The target is regulatory protein zeste from Diabrotica virgifera virgifera.

Target sequence: MSKSVLNGTKIIILKEIRDKKAILFGSFSDKLTKKDKIECWKTVHQKSTSLGLVPPNKDWTYSRDVFWQNLKKTTMKKVDNRRKTGSGGGTDSKFTEMDN

Starting binder: NPYRNMSPEELEEMIEKLEEMVLILEILLEADDDFSDEKVAEIEEMIDELERMIEEAEAELAARQ

Backbone model:
């Protein structure tokens, strides 16, 4: 119960990023500028700090360059490792083995 | 059977981690990333597997009620 509350805050932020994906990740144009993307990341960052997910002493670039990139990288590693039937006696995709 | 041997707290934690991964993968597919067709298919297959695992874990929780 208490541990799932901490994981639930990450879900809230991921849904925020999903809702704003057209701005955060859209192609630059006369309707979508670098300033627009920065302000959107600042909003995501502010919510992340208010939920205790990101340290408040980090500026907004932490959410774009560290928090999001680490989630992306970790998740894509699991995609790549899924093609393997586990790893040989070490780290593996726990979620793939749990399904089995 | 990993689901039957997991506590409700363990199942709930797993479901949340699986939901996190589904959200991240869905965002990546929609965010104009330059994935090859093969990589897109791998991601879509993983999403399907993750959603099935969530359904099975939720069914185990419901069966214990």
């Amino acid at each position: 119960m208490s541990k799932s509350v901490l994981n639930g805050t990450k879900i809230i932020i991921l849904k925020e990023i999903r809702d704003k994906k057209a701005i955060l990740f859209g192609s630059f144009s006369d309707k979508l500028t670098k300033k627009d993307k920065i302000e959107c990341w600042k909003t995501v960052h502010q919510k992340s700090t208010s939920l205790g997910l990101v340290p408040p002493n980090k500026d907004w670039t932490y959410s774009r360059d560290v928090f999001w990139q680490n989630l992306k990288k970790t998740t894509m590693k699991k995609v790549d490792n899924r093609r393997k039937t586990g790893s040989g006696g070490g780290t593996d995709s726990k979620f793939t083995e749990m399904d089995n | 059977n990993p689901y039957r041997n997991m506590s409700p707290e363990e199942l709930e934690e797993m479901i949340e981690k699986l939901e996190e991964m589904v959200l991240i993968l869905e965002i990546l597919l929609e965010a104009d990333d330059d994935f090859s067709d093969e990589k897109v298919a791998e991601i879509e297959e993983m999403i399907d597997e993750l959603e099935r695992m969530i359904e099975e874990a939720e069914a185990e929780l419901a069966a214990r009620q």

All structures and effects here come from comparing computed models, not from measurements.

The first mutant is L18→V/M46→V/M53→Y. In the starting binder, which is the working design, L18 rests on target F95, M46 on target K78, V79 and R82, and M53 on target F95 and D99. There is reason to expect that these edits make binding neither stronger nor weaker, so they are not kept. V18 and Y53 hardly reach the target, while V46 trades K78 for F95, perhaps offsetting those losses.

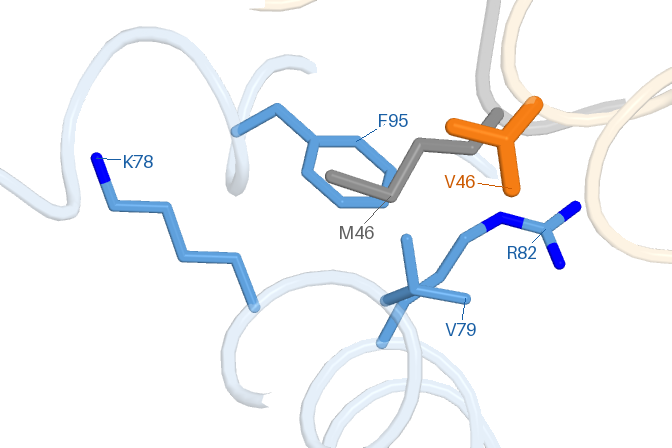
M46→V beside target K78, V79, R82 and F95, with the old side chain gray, the new one orange and the target's residues blue. Each close-up shows one of several predicted models, with close polar atoms joined by dashes; the text counts only contacts that most of the models share.

Next is M14→D/E20→Y/M21→H. M14 touches target M98, E20 lies against target I11 and L14 while pairing with K10, and M21 meets target K78 and F95. The predicted effect is weaker binding, and the edits are dropped. D14 moves to T96, and Y20 and H21 gain hydrogen bonds, but the K10 salt bridge goes. The new bonds may not repay replacing two hydrophobic methionines with polar groups.

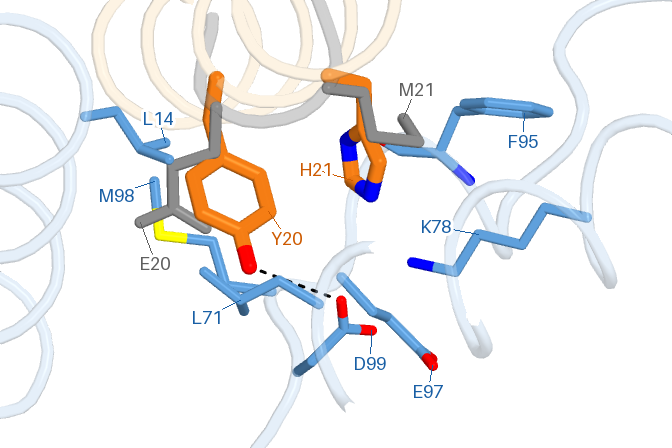
E20→Y and M21→H near target L14, K78, F95, M98 and D99.

In E16→R/L28→M/E45→D, E16 only grazes the target's first helix, L28 sits on target K72 and M76, and E45 pairs with target R82. If these edits were made, predicted binding would be much the same, so the working design stays. R16 remains peripheral, and M28 keeps leucine's partners. The shorter D45 loses the salt bridge, suggesting that this pair is dispensable.

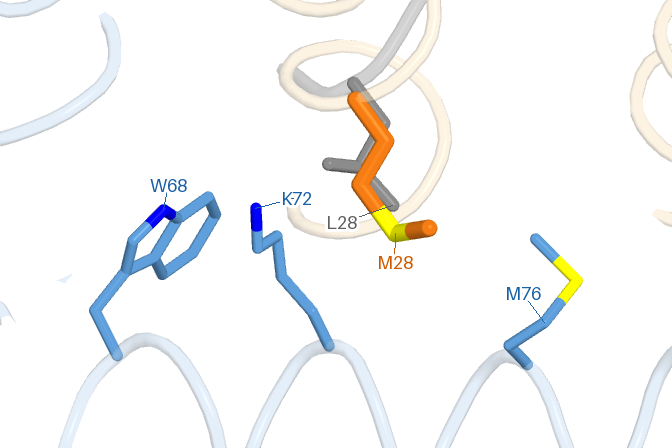
L28→M with target W68, K72 and M76.

L28→F/A31→L/E45→Q revisits two of those positions and changes A31, which touches target F25. When it is applied, modelled contact with the target should weaken greatly, and it is set aside. Q45 barely reaches R82. F28 and L31 each touch more residues, both including target W68, but the binder shifts and M21, I24 and I27 lose contacts. The two enlarged side chains plausibly crowd the interface.

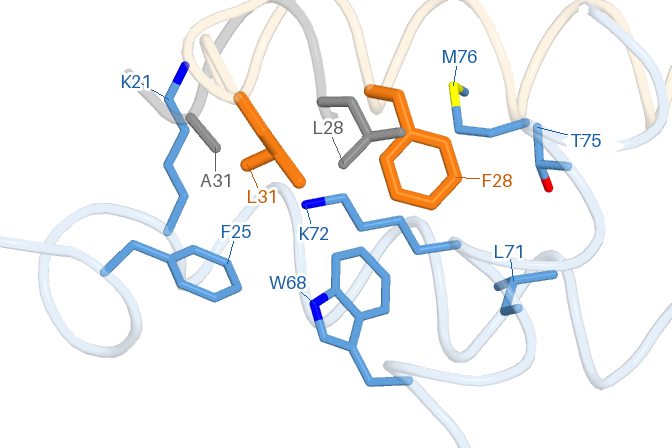
L28→F and A31→L among target K21, F25, W68, K72 and M76.

D32→R/E45→K/M46→I changes a loop residue with no steady partner and two that meet target R82. These edits are expected to weaken binding, so nothing carries forward. R32 and K45 find no partner, I46 misses target K78, and binder I43 loses target V79. The neutral V46 mutant shares those last two losses, so repulsion between K45 and R82 may be the difference.

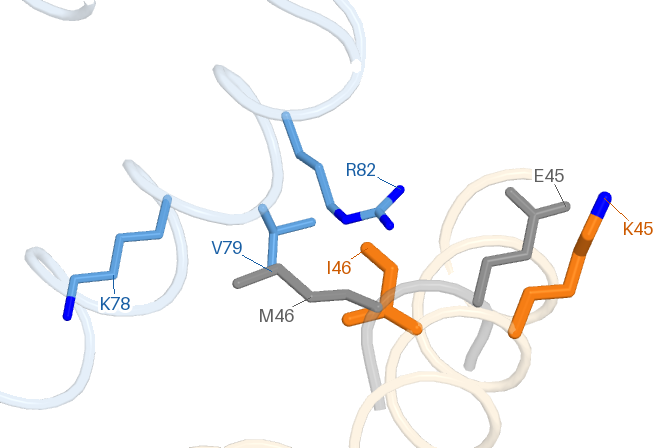
M46→I and E45→K facing target K78, V79 and R82.

Now take L23→F/I27→E/K39→A. L23 lies on target I11, L14, K15 and R18, I27 on target I17, R18, F25 and W68, and K39 touches target M76 and pairs with D80. The predicted effect is far weaker binding, and the mutant is discarded. The model cannot place it reliably, so new contacts are unknown. Burying a charge at 27 is one suspect, alongside the bulkier F23 and the removed salt bridge.

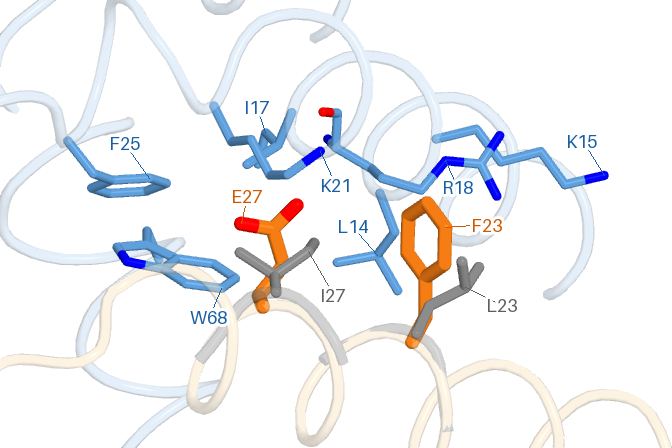
L23→F and I27→E, overlaid on the working design's pose, near target L14, K15, I17, R18, F25 and W68.

I27→R/I43→V/E45→Q alters I27 and E45 again, along with I43, which contacts target M76 and V79. Predicted binding would be severely compromised, and these edits go too. Again no trustworthy arrangement emerges. With either charge at 27 giving the same result, the patch around target W68 seems to need a hydrophobic partner, though neither mutant isolates this.

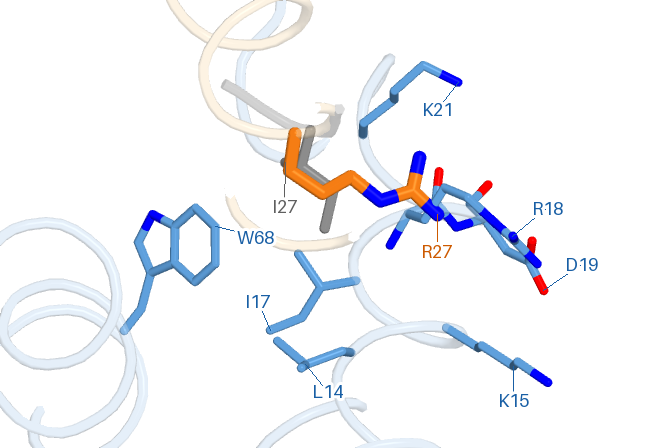
I27→R, overlaid on the working design's pose, near target I17, R18, K21 and W68.

L18→W/D32→S/M46→L replaces the leucine on target F95, the unpaired loop aspartate and the methionine spanning target K78, V79 and R82. Modelled contact should weaken, so the working design stands. W18 adds target M98 and S32 stays free, but L46 retains only R82, and binder I43, E45 and M53 lose contacts. Leucine's branched shape may fit this spot poorly.

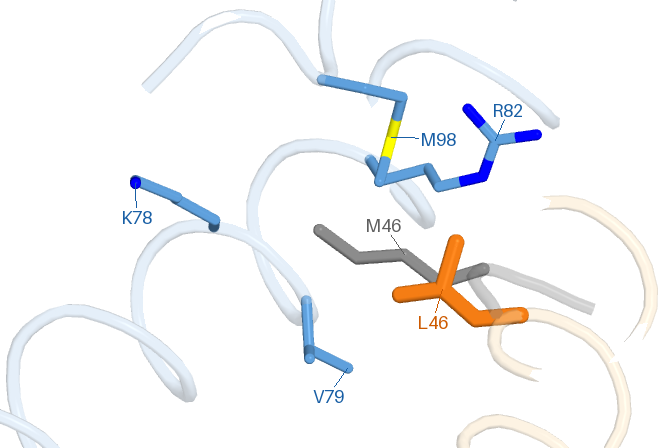
M46→L with target K78, V79, R82 and M98.

In E19→K/E20→I/A31→V, E19 brushes target I11, E20 pairs with target K10 beside I11 and L14, and A31 meets target F25. These edits are expected to make binding stronger, and this becomes the working design. K19 has no steady partner. I20 covers target N7, K10, I11 and L14, V31 adds target K21, and binder K17 hydrogen-bonds to the backbone of target T96. Modest hydrophobic additions seem to outweigh the lost salt bridge and I27's lost contacts with I17 and F25.

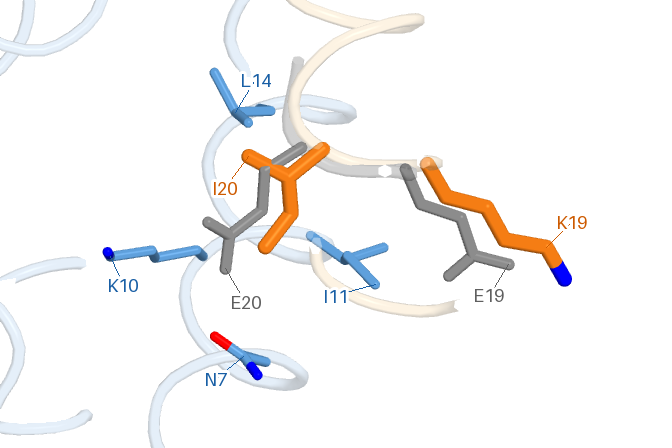
E20→I and E19→K near target N7, K10, I11 and L14.

On that background comes M14→Q/M21→F/L25→I. M14 now skims target T91 and T96, M21 touches target K78 and F95, and L25 touches target T75 and V79. The computed effect is weaker binding, so the edits are left behind. Q14 stays marginal, I25 keeps its partners and F21 adds T75 and V79, but binder K17 loses target T96 and K39 loses target M76. The rigid ring may disturb neighboring packing.

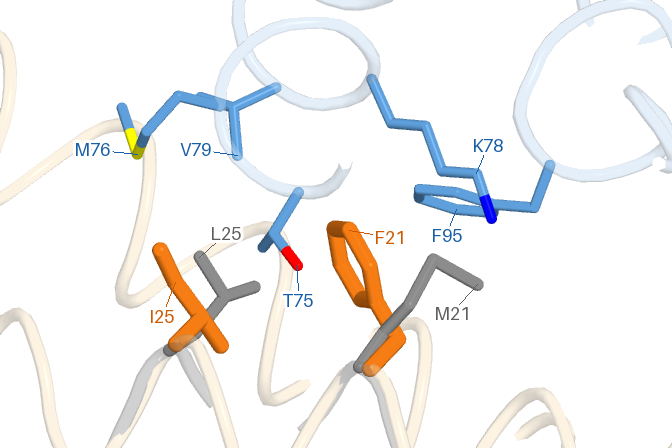
M21→F and L25→I against target T75, K78, V79 and F95.

For E13→D/E42→I/M46→N, E13 touches target K3, E42 pairs with target R83 near D80, and M46 now covers target K78, V79, R82 and F95. Predicted binding would be compromised, and the mutant is not adopted. D13 hydrogen-bonds to N7, I42 touches R83 without a salt bridge, and N46 bonds to R82 but leaves K78 and F95. The hydrogen bonds may be poor compensation for lost packing and charge pairing.

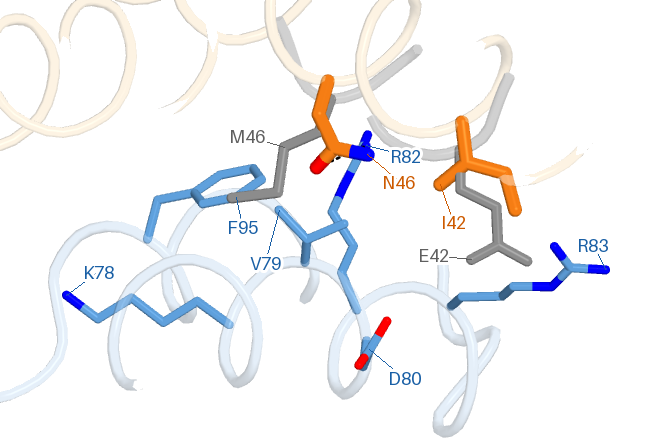
M46→N and E42→I near target K78, V79, D80, R82, R83 and F95.

Y3→T/I20→V/D32→Y changes Y3, resting on target T91, I20 on the target's first helix, and D32, now paired with target K72. Modelled contact should persist about unchanged, and the working design stays. T3 lets go and V20 misses target L14, while Y32 lies on K72 and hydrogen-bonds to target W68. Gains and losses may cancel.

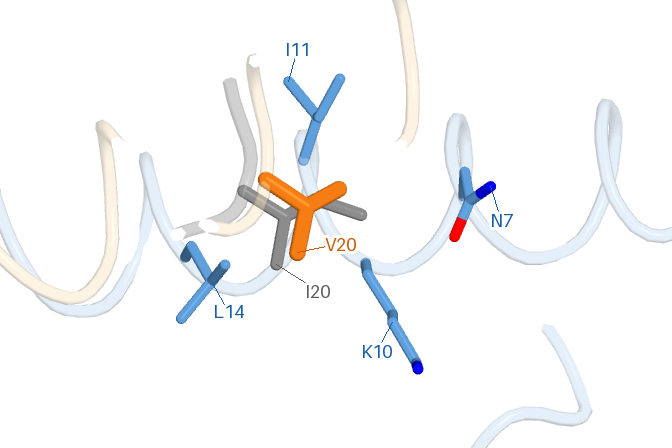
I20→V with target N7, K10, I11 and L14.

E42→A/I43→E/E49→D involves E42's salt bridge to target R83, I43's packing on target M76 and V79, and E49's contacts with target R82, G89 and F95. This mutant is expected to bind more weakly, so it is dropped. A42 bonds to R83 through its backbone and E43 takes over the salt bridge, but abandons the hydrophobic patch. D49 holds nothing steadily, probably because it is too short.

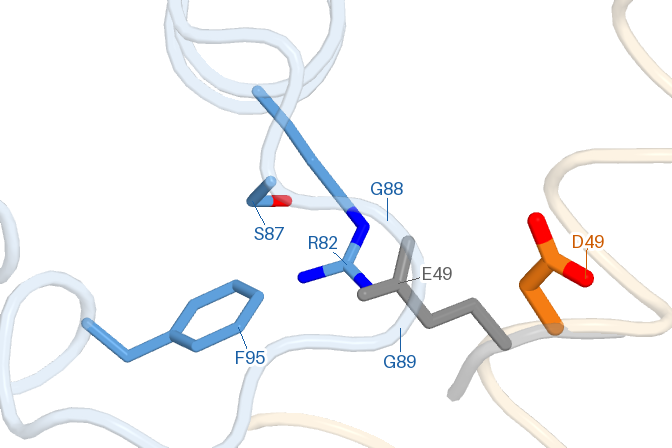
E49→D near target R82, G89 and F95.

Y3→K/E13→Y/I20→V returns to the residues on target T91, K3 and the N7 to L14 stretch. The predicted effect is weaker binding, and the mutant is not retained. Binder K3 has no partner, Y13 adds target S4, V20 misses target N7, and binder M21 loses target F95. V20 also appears in a neutral mutant, so the other edits may matter more, but the contacts don't settle it.

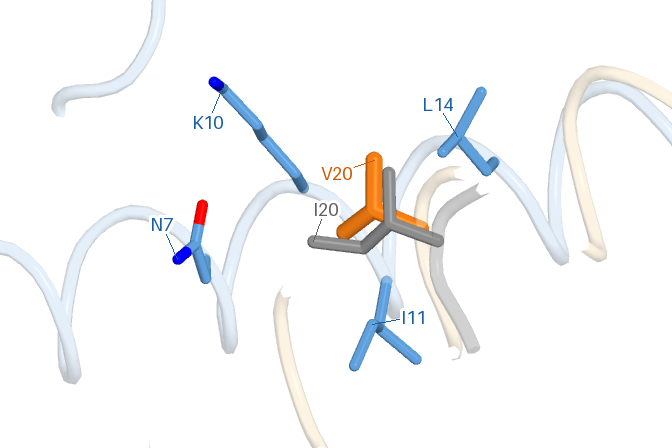
I20→V beside target N7, K10, I11 and L14.

In E13→D/E30→K/I43→K, the old residues meet target K3, K21 (by a salt bridge) and M76 with V79, respectively. Predicted binding would be badly compromised, so the working design remains. D13 again bonds to N7, neither lysine finds a partner, and binder F35 and K39 slip off target M76. Positive charges near target K21 and R83 are plausibly repelled, and K43 also removes hydrophobic packing.

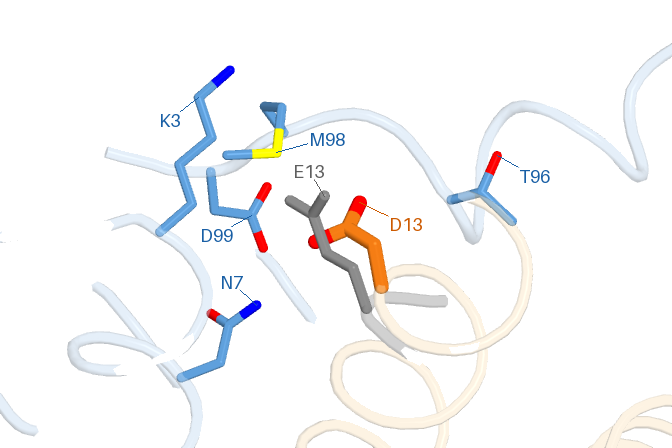
E13→D near target K3 and N7.

K17→I/I20→E/L23→D changes K17, which touches target T96 and D99, and two residues covering target I11 and L14. Modelled contact should weaken sharply, and the edits are discarded. I17 loses the backbone hydrogen bond, E20 keeps only N7 and I11, and D23 barely reaches I11. Two acids facing a hydrophobic patch are the likeliest cause.

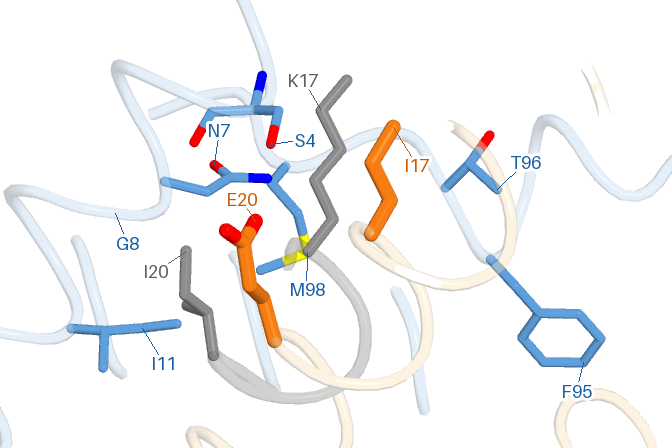
I20→E and K17→I with target N7, I11, F95 and T96.

With E13→I/E16→Q/I24→V, E13 touches target K3, E16 target N7, and I24 target L14, W68, L71 and T75. These edits are expected to strengthen binding, and this becomes the working design. V24 keeps the same partners, I13 adds S4, and Q16 hydrogen-bonds to the S4 backbone while packing on S4, N7 and I11. Better coverage of the target's N-terminal end may explain the gain, though no edit is tested alone.

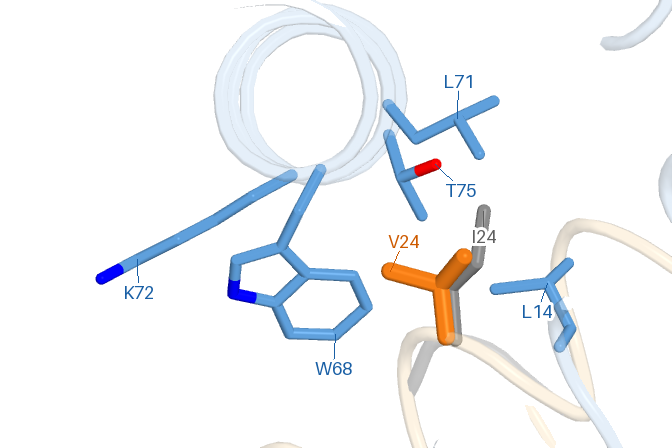
I24→V among target L14, W68, L71 and T75.

That mutant is the best overall. It carries E13→I/E16→Q/E19→K/E20→I/I24→V/A31→V and is predicted to bind far better than the start, with a confidently modelled interface.

Final binder: NPYRNMSPEELEIMIQKLKIMVLVLEILLEVDDDFSDEKVAEIEEMIDELERMIEEAEAELAARQ

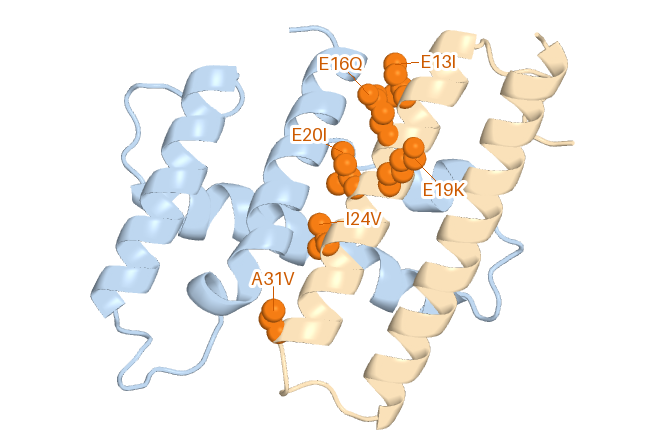
The final complex, with the target pale blue, the binder pale orange and side chains that differ from the start as orange spheres.

The predictions favor a continuous face of medium-sized hydrophobic side chains on the binder's first helix. Positions 20 and 23 cover target I11 and L14, positions 24, 27 and 28 surround target W68, and valine at 31 meets target F25. Methionine at 21 reaches target F95, while isoleucine at 13 and glutamine at 16 extend the interface toward target S4.

On the second helix, the models favor hydrophobic I43 and M46 over target V79, with valine apparently tolerated at 46. Around the rim, they favor keeping glutamates at 30, 42 and 49 opposite target K21, R83 and R82, and K39 opposite target D80. Since the edits come in groups, each preference is an inference, but the things to avoid appear to be charges at 23, 27 and 43, lysines facing the target's basic residues, and added bulk at 28 and 31 together.